# Exploring a nanobody's interface with a PNT domain

The target is a PNT domain-containing protein from *Panagrolaimus*.

Target sequence: MNSTQLKPIPNNEKVDLARFRVKEPQEWVMDDVLAWMLDVARRNQVPVENINMHKFATCNGPRLLLMNEQAFLERDPVYGTMLFTEFRKLVGGE

Starting nanobody, numbered sequentially like the target: EVQLVESGGGVVQPGGSLRLSCVASRITLGNNFMAWYRQTPGNQRDWLATIYSASIIAYADSVKGRFTVSRDNAKNTVYLQMNSLRPEDTALYYCRDMSNDYWGQGTLVTVSS

In silico complex, binder last:
Amino acid sequence: MNSTQLKPIPNNEKVDLARFRVKEPQEWVMDDVLAWMLDVARRNQVPVENINMHKFATCNGPRLLLMNEQAFLERDPVYGTMLFTEFRKLVGGE
Amino acid sequence: EVQLVESGGGVVQPGGSLRLSCVASRITLGNNFMAWYRQTPGNQRDWLATIYSASIIAYADSVKGRFTVSRDNAKNTVYLQMNSLRPEDTALYYCRDMSNDYWGQGTLVTVSS
Repeated sequence: MNSTQLKPIPNNEKVDLARFRVKEPQEWVMDDVLAWMLDVARRNQVPVENINMHKFATCNGPRLLLMNEQAFLERDPVYGTMLFTEFRKLVGGE
Repeated sequence: EVQLVESGGGVVQPGGSLRLSCVASRITLGNNFMAWYRQTPGNQRDWLATIYSASIIAYADSVKGRFTVSRDNAKNTVYLQMNSLRPEDTALYYCRDMSNDYWGQGTLVTVSS
């Protein structure tokens, strides 16, 4: 149960949060979505505590693929567009 | 009614350690997103850490490497282990159920020589 990786991963190292990068979005489970959201927050210099991550707690990859921008905004009115744009860029530009 | 009760606060010397507990009643925490915050007089609450899952935990830069969040679902409890405490860590510490937006009433931590 207890993971050997209980601490945040240092900068410039392979991170557990990269778990989503080795899967297609169709295969993402909730932890992959959460890791992706943390990566988006970091890259956009958004305090992670300000993103409504709990509103995405039931969204796996297949669910995200079906969601339009409005569905993201309903979950997070402030950052929904950013999250949607990043997701569509990942899906379309992979 | 649903309650989150923090405990484990107290007075400790700089460099010391404390472990805070947040016990829930009338709600099963399960995989709820649980967070710790702190507040000093005259300031807004500062986010410290959120546990999203056993594998996904985020920390504020100010506590990274010193504080660790864990949970024990058998005890319906979330913990905050605080090491290498400093006077600026003196604050009222709150747990929050982010999934349901419940707050505890806080436990006071004082770090002083």

All structures, and all verdicts on whether binding rose, fell or held steady, came from computation rather than measurement.

## 1. Positions 55 and 99

Mutating the nanobody's serine 55 to leucine in CDR2 and serine 99 to asparagine in CDR3 made a much better predicted binder than the starting design. Ser99 had only brushed the target's His54, whereas the longer Asn99 rested against it. Leu55 stayed peripheral, adding the target's Val15 to light contacts with Arg19 and Asp31. The closer fit at His54 may have helped, though neither mutation was tested alone. This design became the baseline.

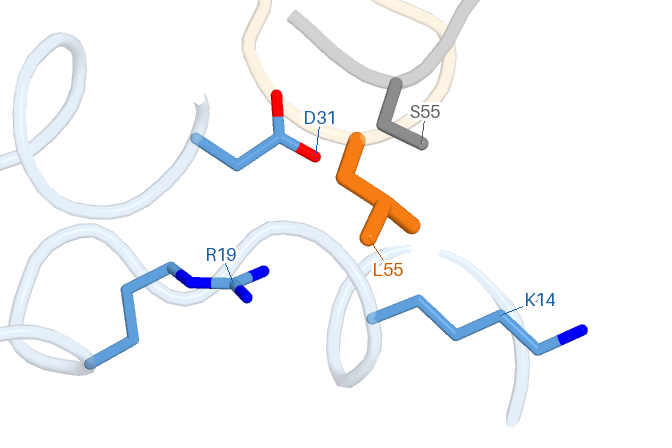
Serine 55 to leucine near the target's Lys14, Arg19 and Asp31, with the old side chain gray, the new one orange and target residues blue. Each close-up shows one of several predicted models, with close polar atoms joined by dashes; the description keeps to bonds found in a majority of the models.

## 2. Positions 53 and 55

With serine 53 to glutamate and leucine 55 to arginine, both in CDR2, the nanobody was predicted to bind far worse than the baseline. Ser53 had hydrogen-bonded to the target's Asp31, and Leu55 had grazed the same residue. The new design could not be placed reliably. Glutamate may have traded that bond for repulsion between negative charges.

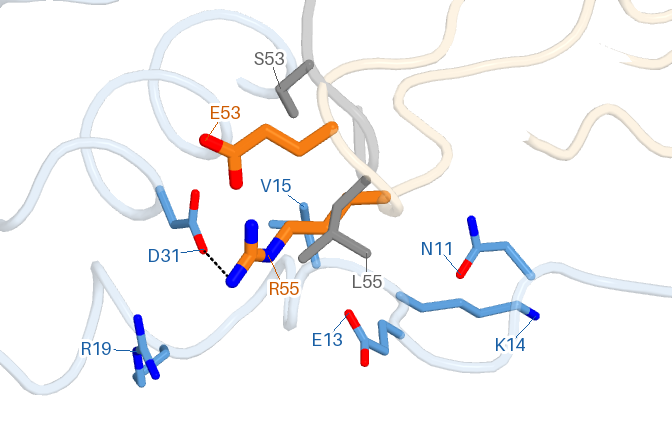
Leucine 55 to arginine and serine 53 to glutamate, with target residues including Val15, Arg19 and Asp31.

## 3. Position 52

Changing tyrosine 52 to asparagine in CDR2 gave a much poorer predicted binder. The tyrosine had lain against the target's Leu38 and Met53, and without it no dependable binding mode emerged. A short, polar amide probably could not cover these hydrophobic side chains as the ring had.

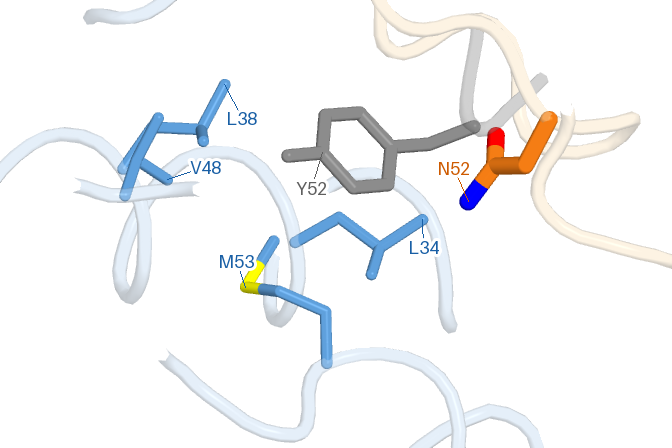
Tyrosine 52 to asparagine, laid onto the earlier pose, with the target's Leu34, Leu38, Val48 and Met53.

## 4. Position 98

Methionine 98 to serine, in CDR3, left predicted binding about the same. Met98 had skimmed the target's Glu49 and His54, while Ser98 skimmed only His54. The long side chain apparently contributed little at this edge of the interface. The baseline kept its methionine.

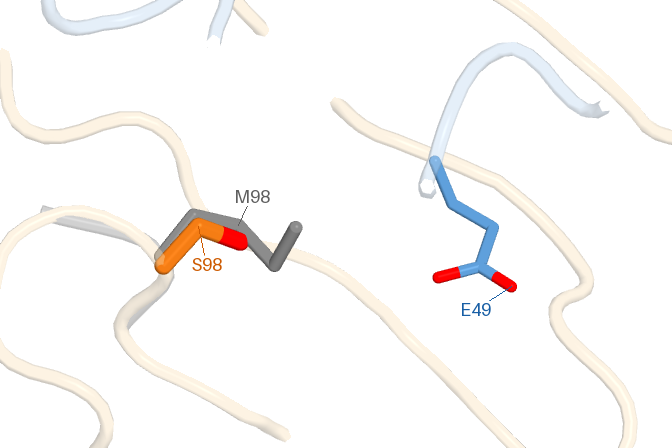
Methionine 98 to serine beside the target's Glu49.

## 5. Positions 33 and 55

The design combining phenylalanine 33 to glutamate in CDR1 with leucine 55 to tryptophan was predicted to bind much worse. Phe33 had nestled against the target's Leu34, Met53, His54 and Ala57, while Leu55 sat at the rim. The mutant's position on the target was uncertain. Burying a charge against that largely nonpolar patch would likely be costly, although the bulky tryptophan may also have interfered.

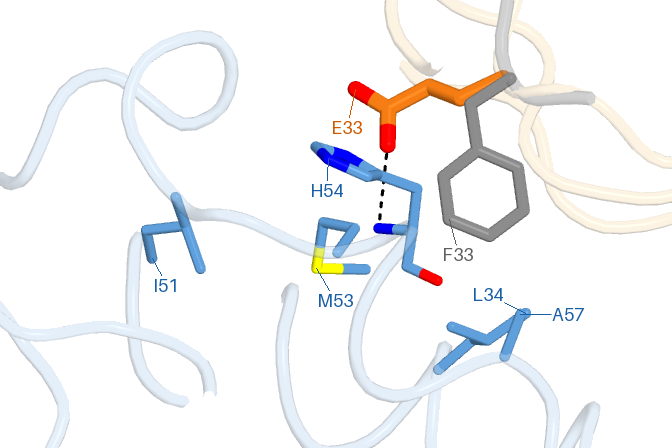
Phenylalanine 33 to glutamate among the target's Leu34, Met53, His54 and Ala57.

## 6. Positions 52 and 55

Tyrosine 52 to phenylalanine, together with a reversion of leucine 55 to serine, produced a far poorer predicted binder. The nanobody shifted on the target. Phe52 still met the target's Leu38 and Met53 and also reached Val48, while Ser55 made only glancing contacts, with Lys14 replacing Arg19. The loss could have come from the missing tyrosine hydroxyl, the missing leucine or both.

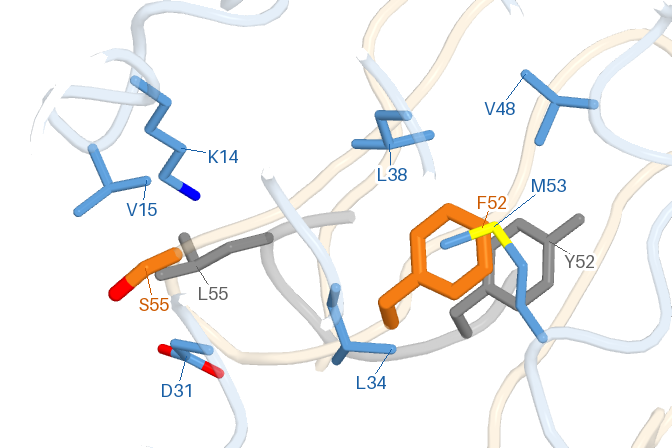
Tyrosine 52 to phenylalanine and leucine 55 to serine, with target residues including Val15, Asp31, Leu38, Val48 and Met53.

## 7. Positions 32 and 57

After asparagine 32 to histidine in CDR1 and isoleucine 57 to arginine in CDR2, the nanobody was predicted to bind better. Neither residue at position 32 touched the target consistently. Ile57 had grazed the target's Val15, whereas Arg57 lightly met Glu13 and Leu38, and the nanobody's Ile56 gained contact with the target's Asp16. A positive charge plausibly suited this acidic stretch, but the mutations' separate effects were unknown. Both entered the baseline.

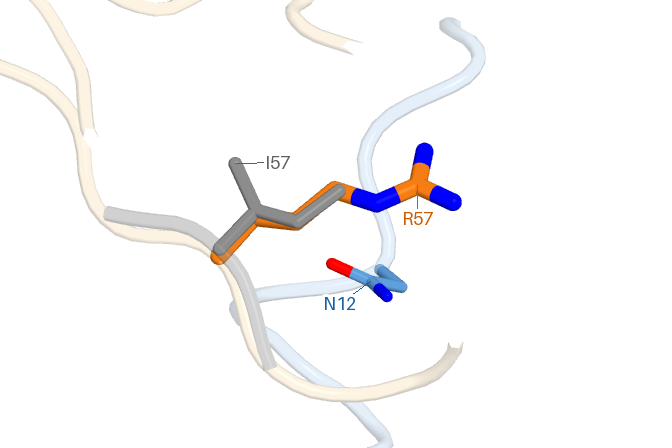
Isoleucine 57 to arginine near the target's Asn12.

## 8. Positions 33 and 59

Predicted binding was far worse with phenylalanine 33 to tyrosine and, in CDR2, tyrosine 59 to tryptophan. Phe33 had fitted against the target's Leu34, Met53 and His54, and Tyr59 had brushed Asn11 and Glu13. No convincing complex was found. An added hydroxyl may have been hard to bury at position 33, or the larger ring hard to accommodate at 59.

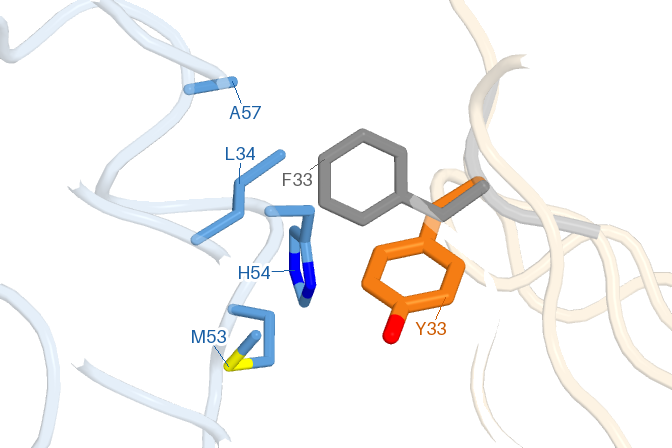
Phenylalanine 33 to tyrosine, laid onto the earlier pose, with the target's Leu34, Met53, His54 and Ala57.

## 9. Positions 55 and 56

Leucine 55 to phenylalanine plus isoleucine 56 to valine, both in CDR2, yielded a much poorer predicted binder. Ile56 had spanned the target's Asp16, Leu17, Asp31 and Leu34, but Val56 held only Asp31. Phe55 stayed lightly against Arg19 and Asp31, losing leucine's slight contact with Asp16. Valine is just one carbon smaller than isoleucine, so the lost contacts suggested a closely fitted site.

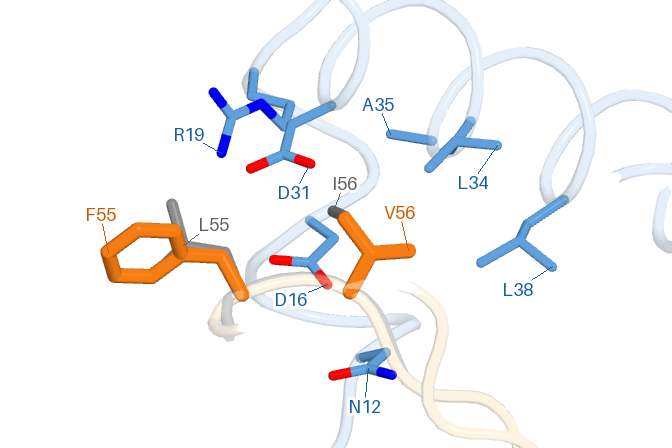
Isoleucine 56 to valine and leucine 55 to phenylalanine, with target residues including Asp16, Arg19, Asp31 and Leu34.

## 10. Position 52

Tyrosine 52 to asparagine, now made in the baseline carrying His32 and Arg57, was again predicted to bind far worse. Tyr52 had still covered the target's Leu38 and Met53, and the mutant found no reliable orientation. The gain from design 7 evidently could not make up for losing this ring.

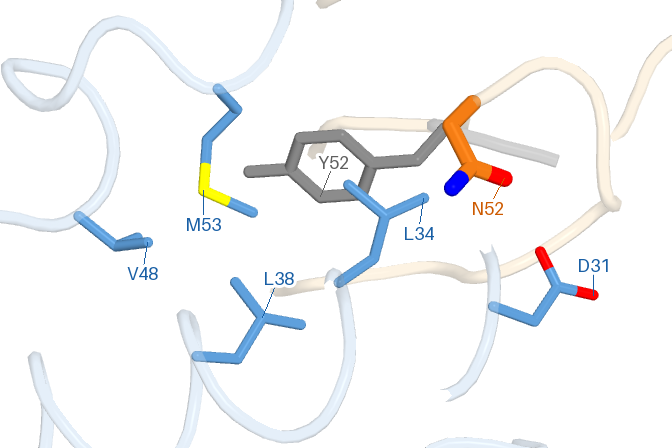
Tyrosine 52 to asparagine, overlaid on the earlier pose, with target residues including Leu38 and Met53.

## 11. Positions 33 and 57

A far poorer predicted binder resulted from phenylalanine 33 to histidine and arginine 57 to glutamine. In a shifted pose, His33 kept the target's Met53 and His54 and reached Ala57, but lost Leu34. Gln57 grazed the target's Leu38 without arginine's contact to Glu13, and the nanobody's Ile56 lost Asp16. Both a less hydrophobic ring and the removal of a positive charge could have contributed.

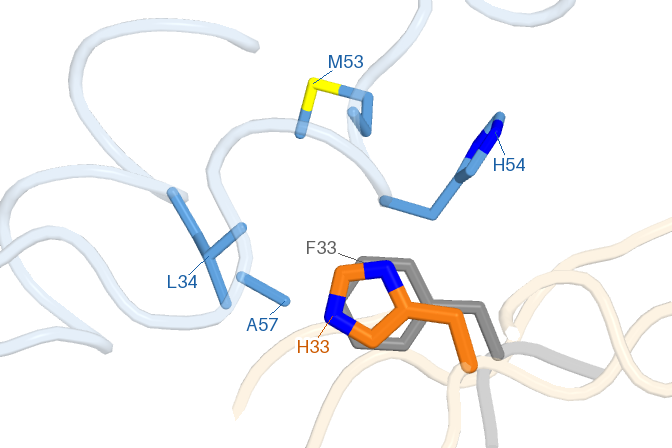
Phenylalanine 33 to histidine with the target's Leu34, Met53, His54 and Ala57.

## 12. Position 53

Serine 53 to threonine made the nanobody a better predicted binder. Thr53 preserved serine's hydrogen bond to the target's Asp31 and also pressed against that residue. Elsewhere, the nanobody's Asn99 regained close contact with the target's His54, which had loosened in the baseline. The extra methyl group probably tightened the fit while leaving the hydroxyl available. This design became the baseline.

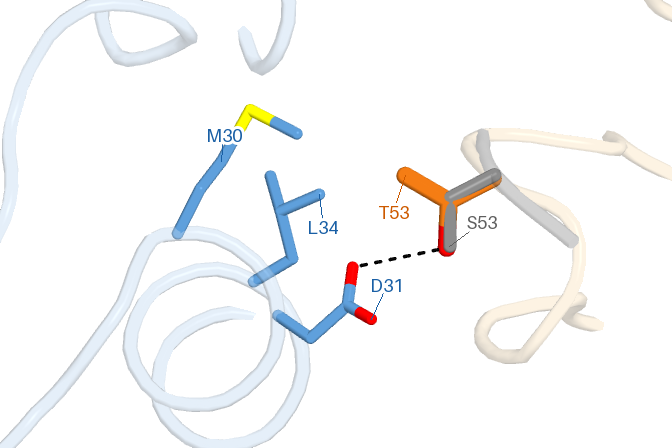
Serine 53 to threonine beside the target's Met30, Asp31 and Leu34.

## 13. Positions 56 and 98

The nanobody carrying isoleucine 56 to histidine and methionine 98 to tyrosine was predicted to bind much worse. Ile56 had sat against the target's Asp16, Asp31 and Leu34, while Met98 only skimmed Glu49 and His54. The new complex could not be modelled with confidence. A flat, polar ring may have suited isoleucine's site poorly, though tolerance of serine at 98 did not guarantee room for tyrosine.

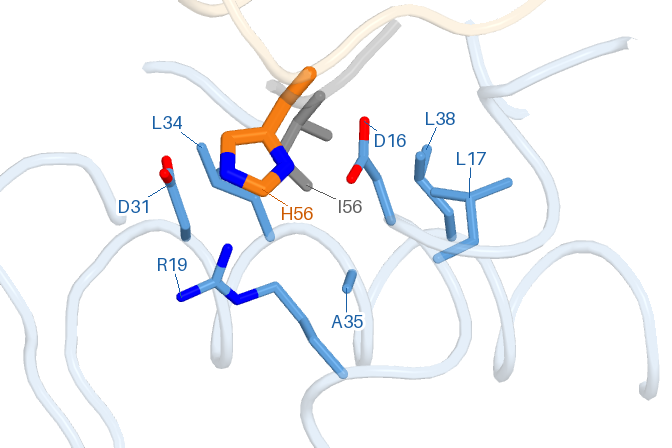
Isoleucine 56 to histidine, laid onto the earlier pose, with target residues including Asp16, Asp31 and Leu34.

## 14. Positions 52 and 56

Pairing tyrosine 52 to leucine with isoleucine 56 to valine gave a far poorer predicted binder. Tyr52 had covered the target's Leu38 and Met53, and Ile56 the neighboring Asp16, Asp31 and Leu34. With both side chains shortened, no trustworthy pose remained. Both replacements were hydrophobic, which suggested that size and shape mattered too.

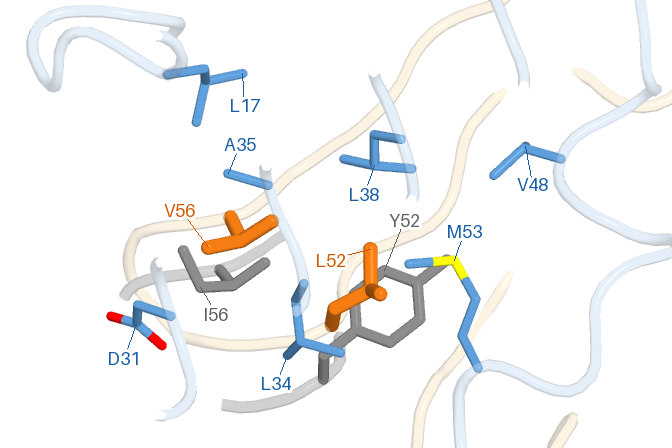
Isoleucine 56 to valine and tyrosine 52 to leucine, with target residues including Asp31, Leu34, Leu38 and Met53.

## 15. Positions 33 and 52

With phenylalanine 33 to methionine and tyrosine 52 to phenylalanine, the design was predicted to bind far worse. Met33 retained the target's Leu34 and His54 but exchanged Met53 for Ala57, while Phe52 kept Met53 and lost Leu38. The nanobody's Tyr59 and Asn99 also lost their hold on the target's Glu13 and His54, respectively. Even these conservative mutations seemed to unsettle the wider interface.

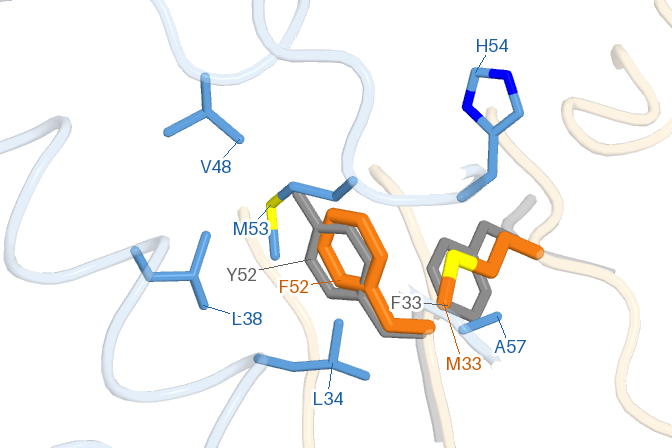
Phenylalanine 33 to methionine and tyrosine 52 to phenylalanine, with target residues including Leu34, Leu38, Met53 and His54.

## 16. Positions 59 and 99

Tyrosine 59 to isoleucine and asparagine 99 to isoleucine together made a much poorer predicted binder. Tyr59 had leaned on the target's Glu13 and Asn99 on His54, and the mutant had no well-defined placement. Branched hydrocarbon side chains may have been poor partners for these polar residues.

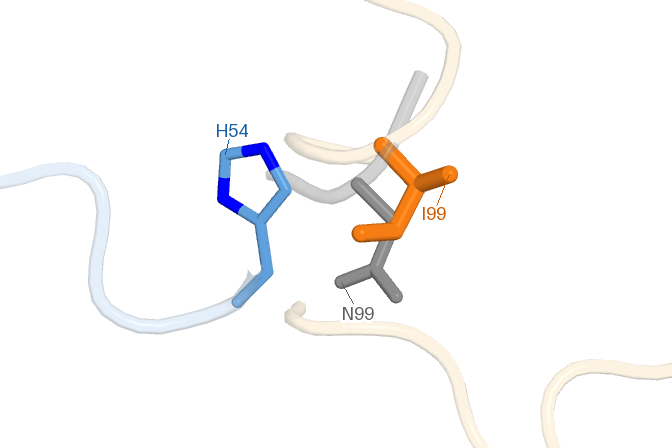
Asparagine 99 to isoleucine, laid onto the earlier pose, beside the target's His54.

## 17. Positions 56 and 99

Mutating isoleucine 56 to phenylalanine and asparagine 99 to histidine led to far worse predicted binding. Ile56 had fitted against the target's Asp16, Asp31 and Leu34, and Asn99 against His54. The model gave no credible arrangement for the mutant, perhaps because a rigid ring crowded one or both sites.

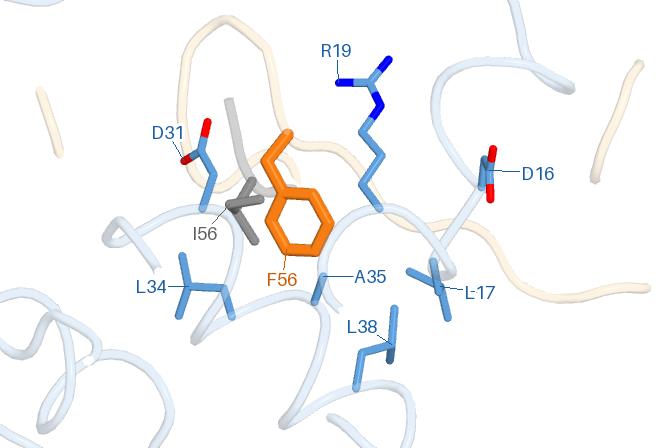
Isoleucine 56 to phenylalanine, with target residues including Asp16, Leu17, Asp31 and Leu34.

## 18. Positions 53 and 59

The design with threonine 53 to arginine and tyrosine 59 to arginine was a far poorer predicted binder. Thr53 had hydrogen-bonded to the target's Asp31, and Tyr59 had rested on Glu13. Although both partners were acidic, the arginines yielded no reliable complex. Like glutamate before it, arginine may have been too long for position 53, but neither was tested alone.

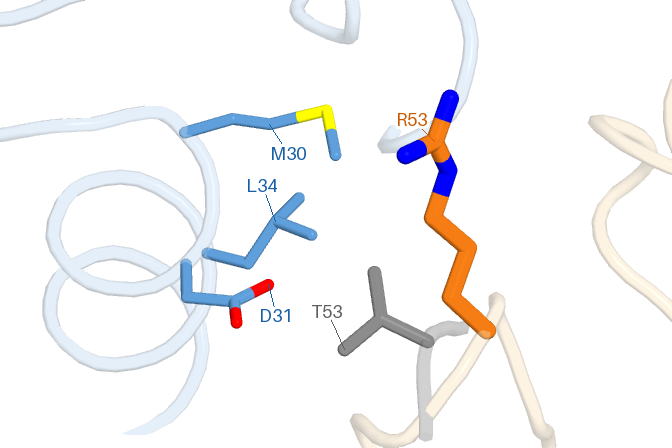
Threonine 53 to arginine, laid onto the earlier pose, with the target's Met30, Asp31 and Leu34.

## The best design and what the predictions favor

Design 12 was the best overall, with a confidently modelled interface, and was predicted to bind far better than the starting nanobody. It carried the mutations to His32, Thr53, Leu55, Arg57 and Asn99.

Final sequence: EVQLVESGGGVVQPGGSLRLSCVASRITLGNHFMAWYRQTPGNQRDWLATIYTALIRAYADSVKGRFTVSRDNAKNTVYLQMNSLRPEDTALYYCRDMNNDYWGQGTLVTVSS

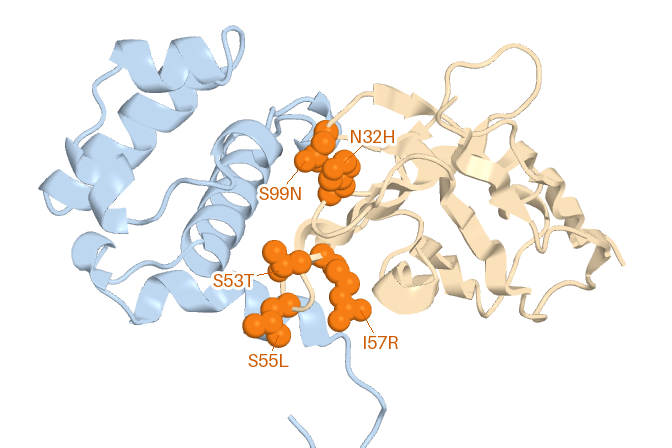
The final complex, with the target pale blue, the nanobody pale orange and side chains that differ from the start as orange spheres.

The predictions favor aromatic cover for the target's largely hydrophobic helical surface: the nanobody's Phe33 against Leu34, Met53 and His54, and its Tyr52 against Leu38 and Met53. Beside them, they favor isoleucine at 56, fitted against the target's Asp16, Asp31 and Leu34. The nanobody's Trp47 met the target's Val48 and Glu49, and its Ala58 met Leu38, but neither was varied.

Around this core, the predictions favor a small hydroxyl-bearing residue at nanobody position 53, preferably threonine, to hydrogen-bond with the target's Asp31. They also support Asn99 against the target's His54, Tyr59 against Glu13 and Arg57 near that same glutamate, although these were only changed in pairs. The contacts did not establish what the nanobody's His32 or Leu55 contributed, and its position 98 tolerated a smaller residue.

The predictions argue against losing the ring at nanobody position 52. With less certainty, since other mutations came along, they also argue against removing its hydroxyl, replacing Phe33, reshaping Ile56 or putting a long charged side chain at 53, even one opposite in charge to the target's Asp31.